The starting design is a 120-residue nanobody whose three binding loops, CDR1 to CDR3, lie across the β-sheet of the iron donor protein CyaY from Pseudomonadota.

Target sequence: MIESDFLQLTEKTFEEAEAFADANYPNSDSYREGNVLTIELEDGPSVVINRQEAMQEMWLAAPSGGFHFKHDADGSLRCTRDGVLFETYLQRALEGR

Starting design: QVQLQESGGGLVQPGGSLRLSCTASESKVLILTEGWYRQISGKERELVARIRVPRGKIDYSDSVKGRFTITRDNTKNTVYLQMNSLKRGDTAVYYCNAKVVDDSQFRDIWGQGTQVTVSS

Structure prediction before any mutation:
Amino acid sequence: MIESDFLQLTEKTFEEAEAFADANYPNSDSYREGNVLTIELEDGPSVVINRQEAMQEMWLAAPSGGFHFKHDADGSLRCTRDGVLFETYLQRALEGR
Amino acid sequence: QVQLQESGGGLVQPGGSLRLSCTASESKVLILTEGWYRQISGKERELVARIRVPRGKIDYSDSVKGRFTITRDNTKNTVYLQMNSLKRGDTAVYYCNAKVVDDSQFRDIWGQGTQVTVSS
Repeated sequence: MIESDFLQLTEKTFEEAEAFADANYPNSDSYREGNVLTIELEDGPSVVINRQEAMQEMWLAAPSGGFHFKHDADGSLRCTRDGVLFETYLQRALEGR
Repeated sequence: QVQLQESGGGLVQPGGSLRLSCTASESKVLILTEGWYRQISGKERELVARIRVPRGKIDYSDSVKGRFTITRDNTKNTVYLQMNSLKRGDTAVYYCNAKVVDDSQFRDIWGQGTQVTVSS
């Protein structure tokens, strides 16, 4: 993938993650610094999204573990281990699963 | 890589005060929380106070709320625990803790512990 396309797609992924957290977890606190977005739930887990530019991956840290994501040929961001969408993993992490 | 150094423990009379400090070594890991746990003899380690670094939200255990204050000095990379109105039940080893993200996984980093003894 061209690096500029990766950066554009992942920037939108960050924006969508912030919007999802704001809409569904209004008491959460989201903080973005460079390649790192941290979402803290008021009485729940922290979730960290880390863009790994050199590997062209997005990484998700959740209490259940760490997960790595790459874009497929259609531009969908999928877990390198099981092919599940990033958005599904983000939702699970925020729900405590 | 990250190392935590506690100081400030000791012997104090009931009603007295102590200030603990915890300094983190320079590090490339992302720090999510910093705080203090304690282990009272014969019991499991328990949370005392914690700062959630991104926004600075503070959690206190009910047993210390109103008596202990946690603060952070960003210029010194140091977290402090001001312990006032100490009781015999506060006698414990106090451990500094940082929760970090390393290689997309959460890890807990612990200091060596400092003894606080409240006795007349």

Numbering runs sequentially along each chain, not by an antibody scheme. In CDR1, Leu30 and Leu32 touch target Val36 and Val48. In CDR2, Arg52 meets target Glu40, Pro54 rests on target Tyr31 and Thr38, and Arg55 forms a salt bridge with target Asp29. In CDR3, Val101, Ser104 and Phe106 cover the area around target Val48, Trp59 and Ala61.

All structures and binding effects here come from computation, with nothing measured in a laboratory. Each variant makes replacements in the template, the best nanobody so far.

## Position 104

Ser104 touches target Trp59 and hydrogen-bonds to target His68. What happens on changing serine 104 to phenylalanine?

Result: Computed binding goes down, and the variant cannot be placed reliably. The rigid ring may be too bulky here.

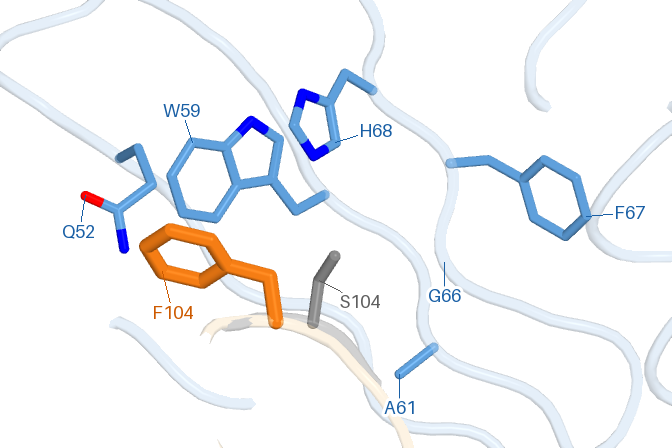
Serine 104 (gray) to phenylalanine (orange), with target residues including Trp59 and His68 in blue. Only one of the repeated predictions is pictured each time, with dashes for its possible hydrogen bonds; the discussion ignores those that don't recur across predictions.

## Position 106

Phe106 lies against target Ser46, Ala61, Ala62 and Pro63. How does phenylalanine 106 to lysine fare?

Result: It underperforms in silico, with no dependable pose. This largely nonpolar patch probably suits a ring better than a charge.

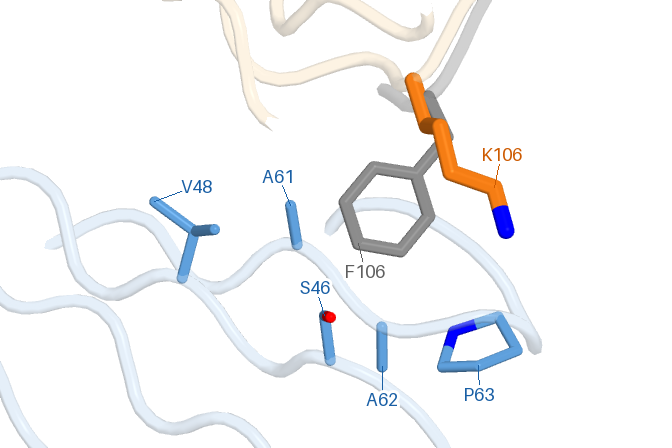
Phenylalanine 106 to lysine, overlaid on the template's pose near target Ala61, Ala62 and Pro63.

## Position 53

Val53 makes no lasting contact with CyaY. Does changing valine 53 to arginine matter?

Result: The replacement is predicted to be tolerated, without a gain, so the template stays. Arg53 also finds no steady partner, although neighbouring Arg52 gains a salt bridge with target Glu40.

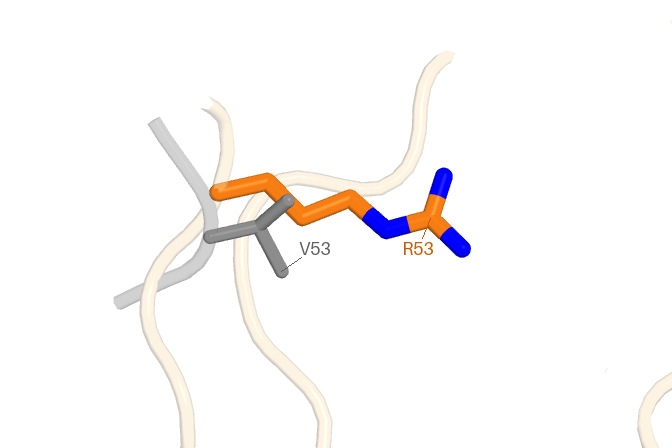
Valine 53 to arginine, with no target residue near enough to draw.

## Position 104

Ser104 still sits by target Trp59 and His68. What about serine 104 to isoleucine?

Result: Computed binding goes up, and this becomes the template. Ile104 packs against target Trp59, Gly66, Phe67 and His68, while the binder's Asp103 now touches that tryptophan and takes over the hydrogen bond to the histidine. A branched, nonpolar side chain seems to fill space that serine leaves open.

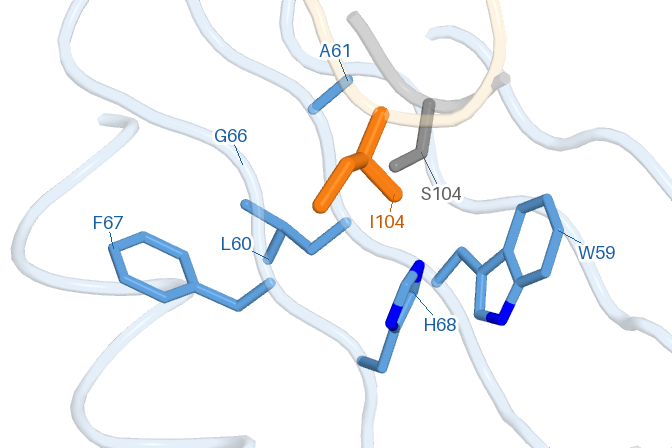
Serine 104 to isoleucine, beside target Trp59, Gly66, Phe67 and His68.

## Position 54

In this template, Pro54 leans on target Tyr31. What follows from proline 54 to isoleucine?

Result: The replacement is predicted to be damaging, and the pose becomes uncertain. A larger nonpolar group may sit poorly near the target's acidic residues.

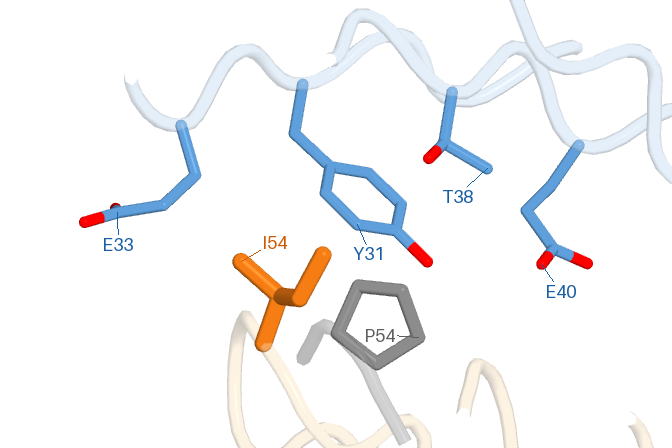
Proline 54 to isoleucine, near target Tyr31, Glu33 and Glu40.

## Position 103

Asp103 touches target Trp59 and hydrogen-bonds to target His68. How does aspartate 103 to serine compare?

Result: This variant underperforms in silico and has no reliable placement. Serine may be too short to keep those contacts.

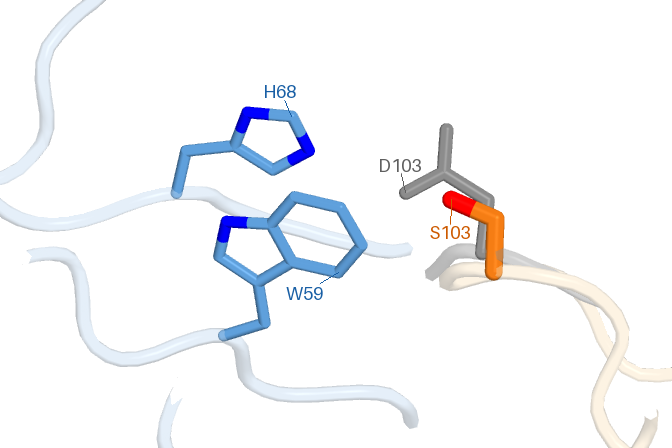
Aspartate 103 to serine, beside target Trp59 and His68.

## Positions 104 and 106

Ile104 covers target Trp59 and Gly66 to His68; Phe106 covers target Ser46, Val48 and Ala61 to Pro63. What if isoleucine 104 to leucine accompanies phenylalanine 106 to leucine?

Result: Computed binding goes down sharply, leaving no trustworthy pose. Both positions stay nonpolar, which suggests that shape matters, but the blame cannot be divided.

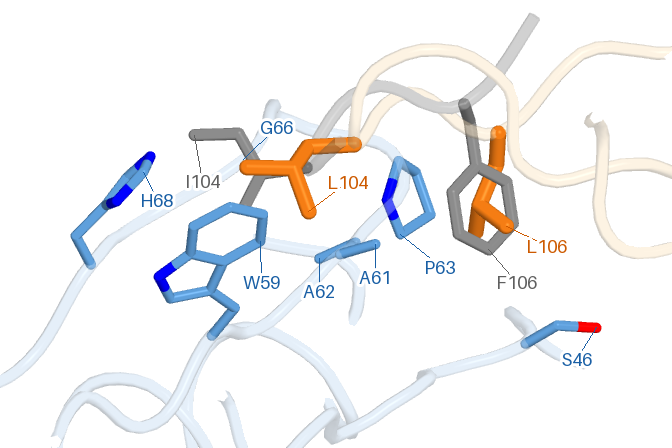
Isoleucine 104 and phenylalanine 106 to leucines, near target Trp59, Ala61 and Pro63.

## Position 106

Phe106 has those same contacts, from target Ser46 to Pro63. What does phenylalanine 106 to tyrosine do?

Result: The variant outperforms the template in silico and replaces it. Tyr106 keeps an aromatic ring but holds steadily only to target Ala62 and Pro63, so the contacts do not explain the gain.

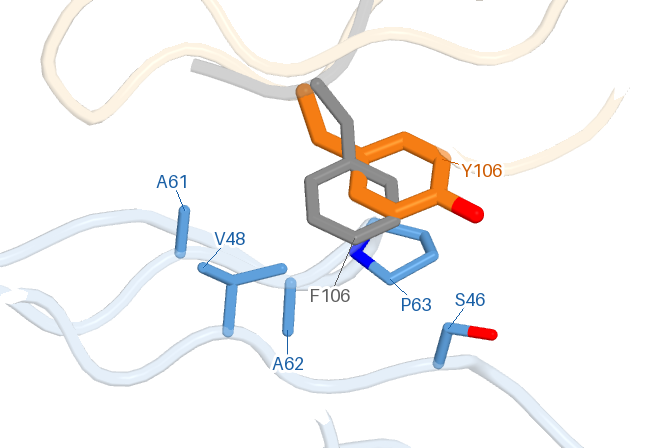
Phenylalanine 106 to tyrosine, near target Ser46, Ala62 and Pro63.

## Positions 34 and 104

The binder's Glu34 has no steady target partner, while Ile104 spans target Trp59 and Gly66 to His68. What comes of glutamate 34 to methionine with isoleucine 104 to threonine?

Result: The pair is predicted to be damaging. Met34 likewise makes no lasting contact, and Thr104 loses target Phe67 and His68. Reduced packing is a plausible cause, though Met34 may contribute.

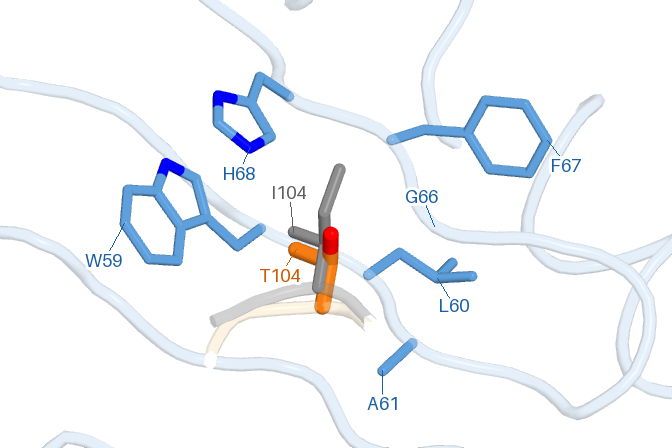
Isoleucine 104 to threonine, near target Trp59, Gly66, Phe67 and His68.

## Positions 30 and 106

Leu30 now touches target Val48, and Tyr106 rests on target Ala62 and Pro63. How do leucine 30 to methionine and tyrosine 106 to lysine fare together?

Result: They underperform badly in silico, and the binding arrangement is unclear. Lys106 was unfavorable alone, making it the likelier culprit.

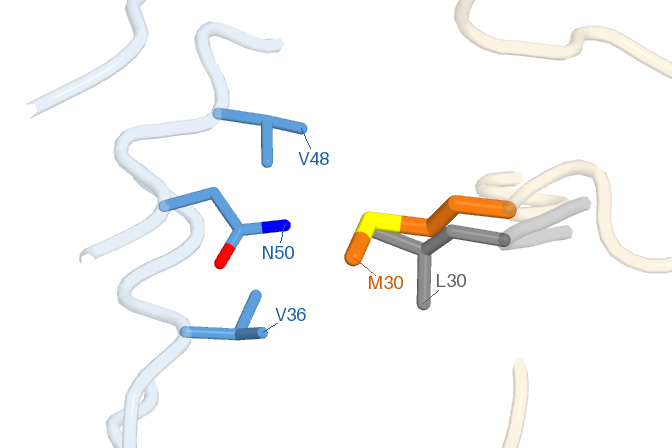
Leucine 30 to methionine, overlaid on the template's pose near target Val36, Val48 and Asn50.

## Positions 30 and 103

Leu30 meets target Val48, and Asp103 now contacts only target Trp59. What about leucine 30 to tyrosine with aspartate 103 to lysine?

Result: The combination is predicted to be advantageous, and both replacements enter the template. Tyr30 covers target Val36 and Val48 and hydrogen-bonds to target Thr38. Lys103 still reaches target Trp59, and Leu32 adds target Ser46. Tyrosine's ring and hydroxyl seem suited to this mixed surface, but neither replacement can be credited alone.

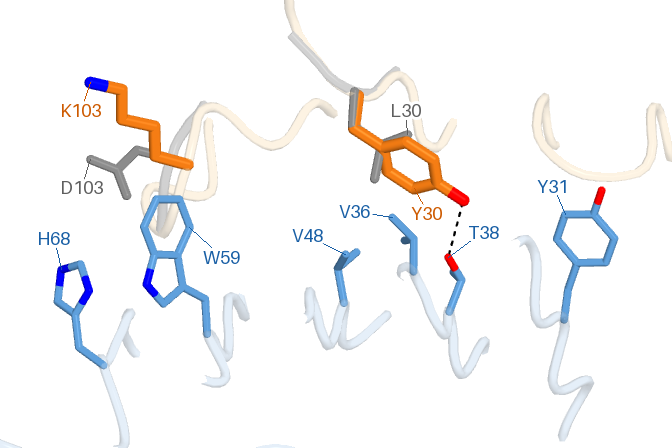
Leucine 30 to tyrosine and aspartate 103 to lysine, with target Val36, Thr38, Val48 and Trp59.

## Position 54

Pro54 still rests on target Tyr31. What is the effect of proline 54 to lysine?

Result: Computed binding goes up, and Lys54 is carried forward. It keeps the contact with target Tyr31 and adds a salt bridge to target Glu33, the likely source of the gain. Tyr30 also gains a hydrogen bond to that glutamate and packing against target Thr38, while Arg52 hydrogen-bonds to the backbone of target Leu41.

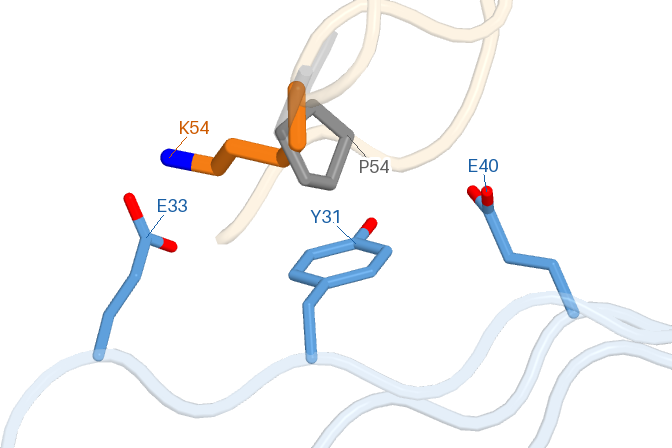
Proline 54 to lysine, beside target Tyr31, Glu33 and Glu40.

## Position 104

Ile104 remains against target Trp59 and Gly66 to His68. In this newer template, what does isoleucine 104 to serine do?

Result: The reversion underperforms in silico. Serine touches target Trp59 and regains its hydrogen bond to target His68, which apparently cannot repay the lost packing.

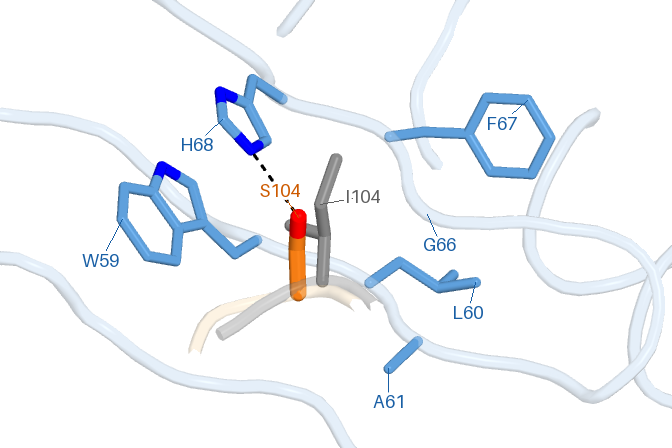
Isoleucine 104 to serine, near target Trp59 and His68.

## Position 54

Lys54 lies on target Tyr31 and pairs with target Glu33. How does lysine 54 to glutamate compare?

Result: Computed binding goes down. Glu54 still touches target Tyr31 but sits close to target Glu33, which probably repels it. The contacts that Tyr30 and Arg52 gained alongside Lys54 also disappear.

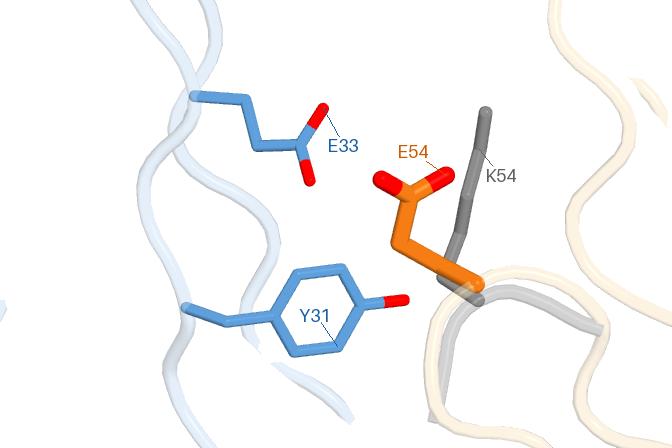
Lysine 54 to glutamate, beside target Tyr31 and Glu33.

## Position 104

Ile104 contacts target Trp59, Gly66, Phe67 and His68. What happens with isoleucine 104 to leucine alone?

Result: The replacement is predicted to be damaging. Leucine touches the same residues, so the contacts offer no explanation; isoleucine's branch nearer the backbone may fit better.

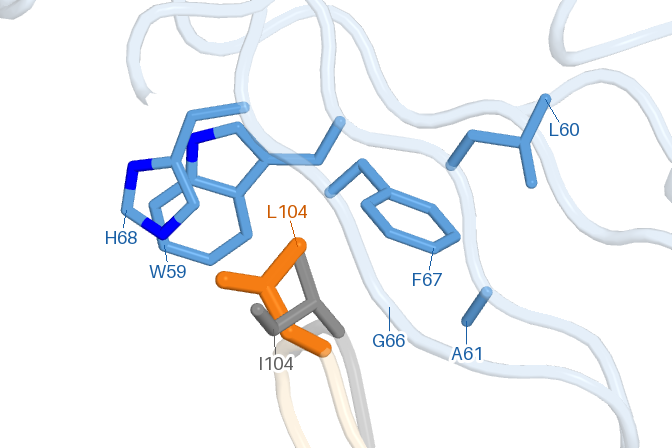
Isoleucine 104 to leucine, among target Trp59, Gly66, Phe67 and His68.

## Positions 54 and 105

Lys54 engages target Tyr31 and Glu33, while Gln105 only grazes target Ala61. What follows from lysine 54 to leucine with glutamine 105 to isoleucine?

Result: Computed binding goes down steeply. Leu54 touches target Tyr31 and Thr38 without a salt bridge, and Ile105 stays marginal. Tyr30 loses its hydrogen bond to target Glu33, and Leu32 and Arg52 lose their packing against target Ser46 and Glu40. The missing charge probably matters, although Ile105 is not tested separately.

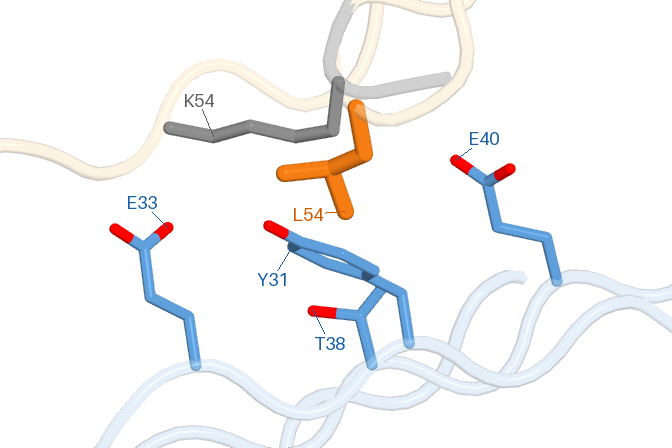
Lysine 54 to leucine, near target Tyr31, Glu33 and Thr38.

## Positions 30 and 104

Tyr30 hydrogen-bonds to target Glu33 and Thr38 and covers target Val36 and Val48; Ile104 spans target Trp59 and Gly66 to His68. What about tyrosine 30 to arginine with isoleucine 104 to serine?

Result: The pair is predicted to be severely damaging. Arg30 forms a salt bridge with target Glu33 and keeps target Val36, but loses target Thr38 and Val48, while Leu32 leaves target Ser46. Ser104 again holds only target Trp59 and His68. Serine alone costs less, suggesting that arginine adds to the loss.

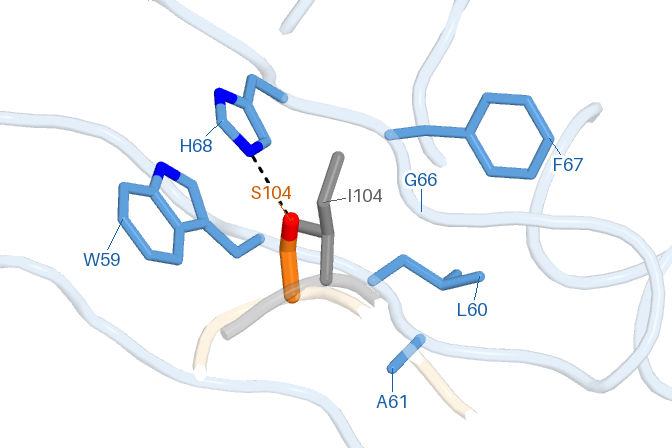
Isoleucine 104 to serine, with target Trp59, Phe67 and His68.

## The resulting design

The best design carries Tyr30, Lys54, Lys103, Ile104 and Tyr106. It far outperforms the starting nanobody in silico, and its interface is predicted with confidence.

Final sequence: QVQLQESGGGLVQPGGSLRLSCTASESKVYILTEGWYRQISGKERELVARIRVKRGKIDYSDSVKGRFTITRDNTKNTVYLQMNSLKRGDTAVYYCNAKVVDKIQYRDIWGQGTQVTVSS

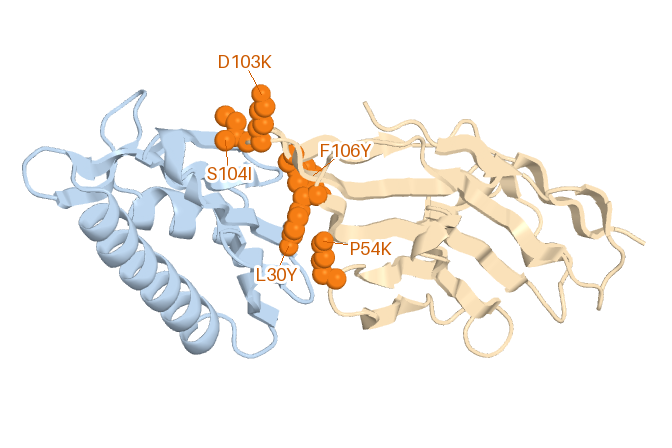
The final complex, with CyaY pale blue, the nanobody pale orange and the replaced side chains as orange spheres.

Along CyaY's acidic strands, the predictions favor positive side chains: Lys54 by target Glu33, alongside the unchanged Arg55 and Arg52 by target Asp29 and Glu40. In CDR3, they favor isoleucine at 104, against target Trp59 and His68, and an aromatic ring at 106, preferably tyrosine, over target Ala62 and Pro63. Tyr30, which combines packing with hydrogen bonds, and Lys103, which reaches target Trp59, are favored as a pair.

The predictions argue against glutamate or isoleucine at 54, serine at 103, lysine at 106, and serine, phenylalanine or even leucine at 104. Evidence against arginine at 30, threonine at 104 and leucine at 54 or 106 comes only from paired replacements.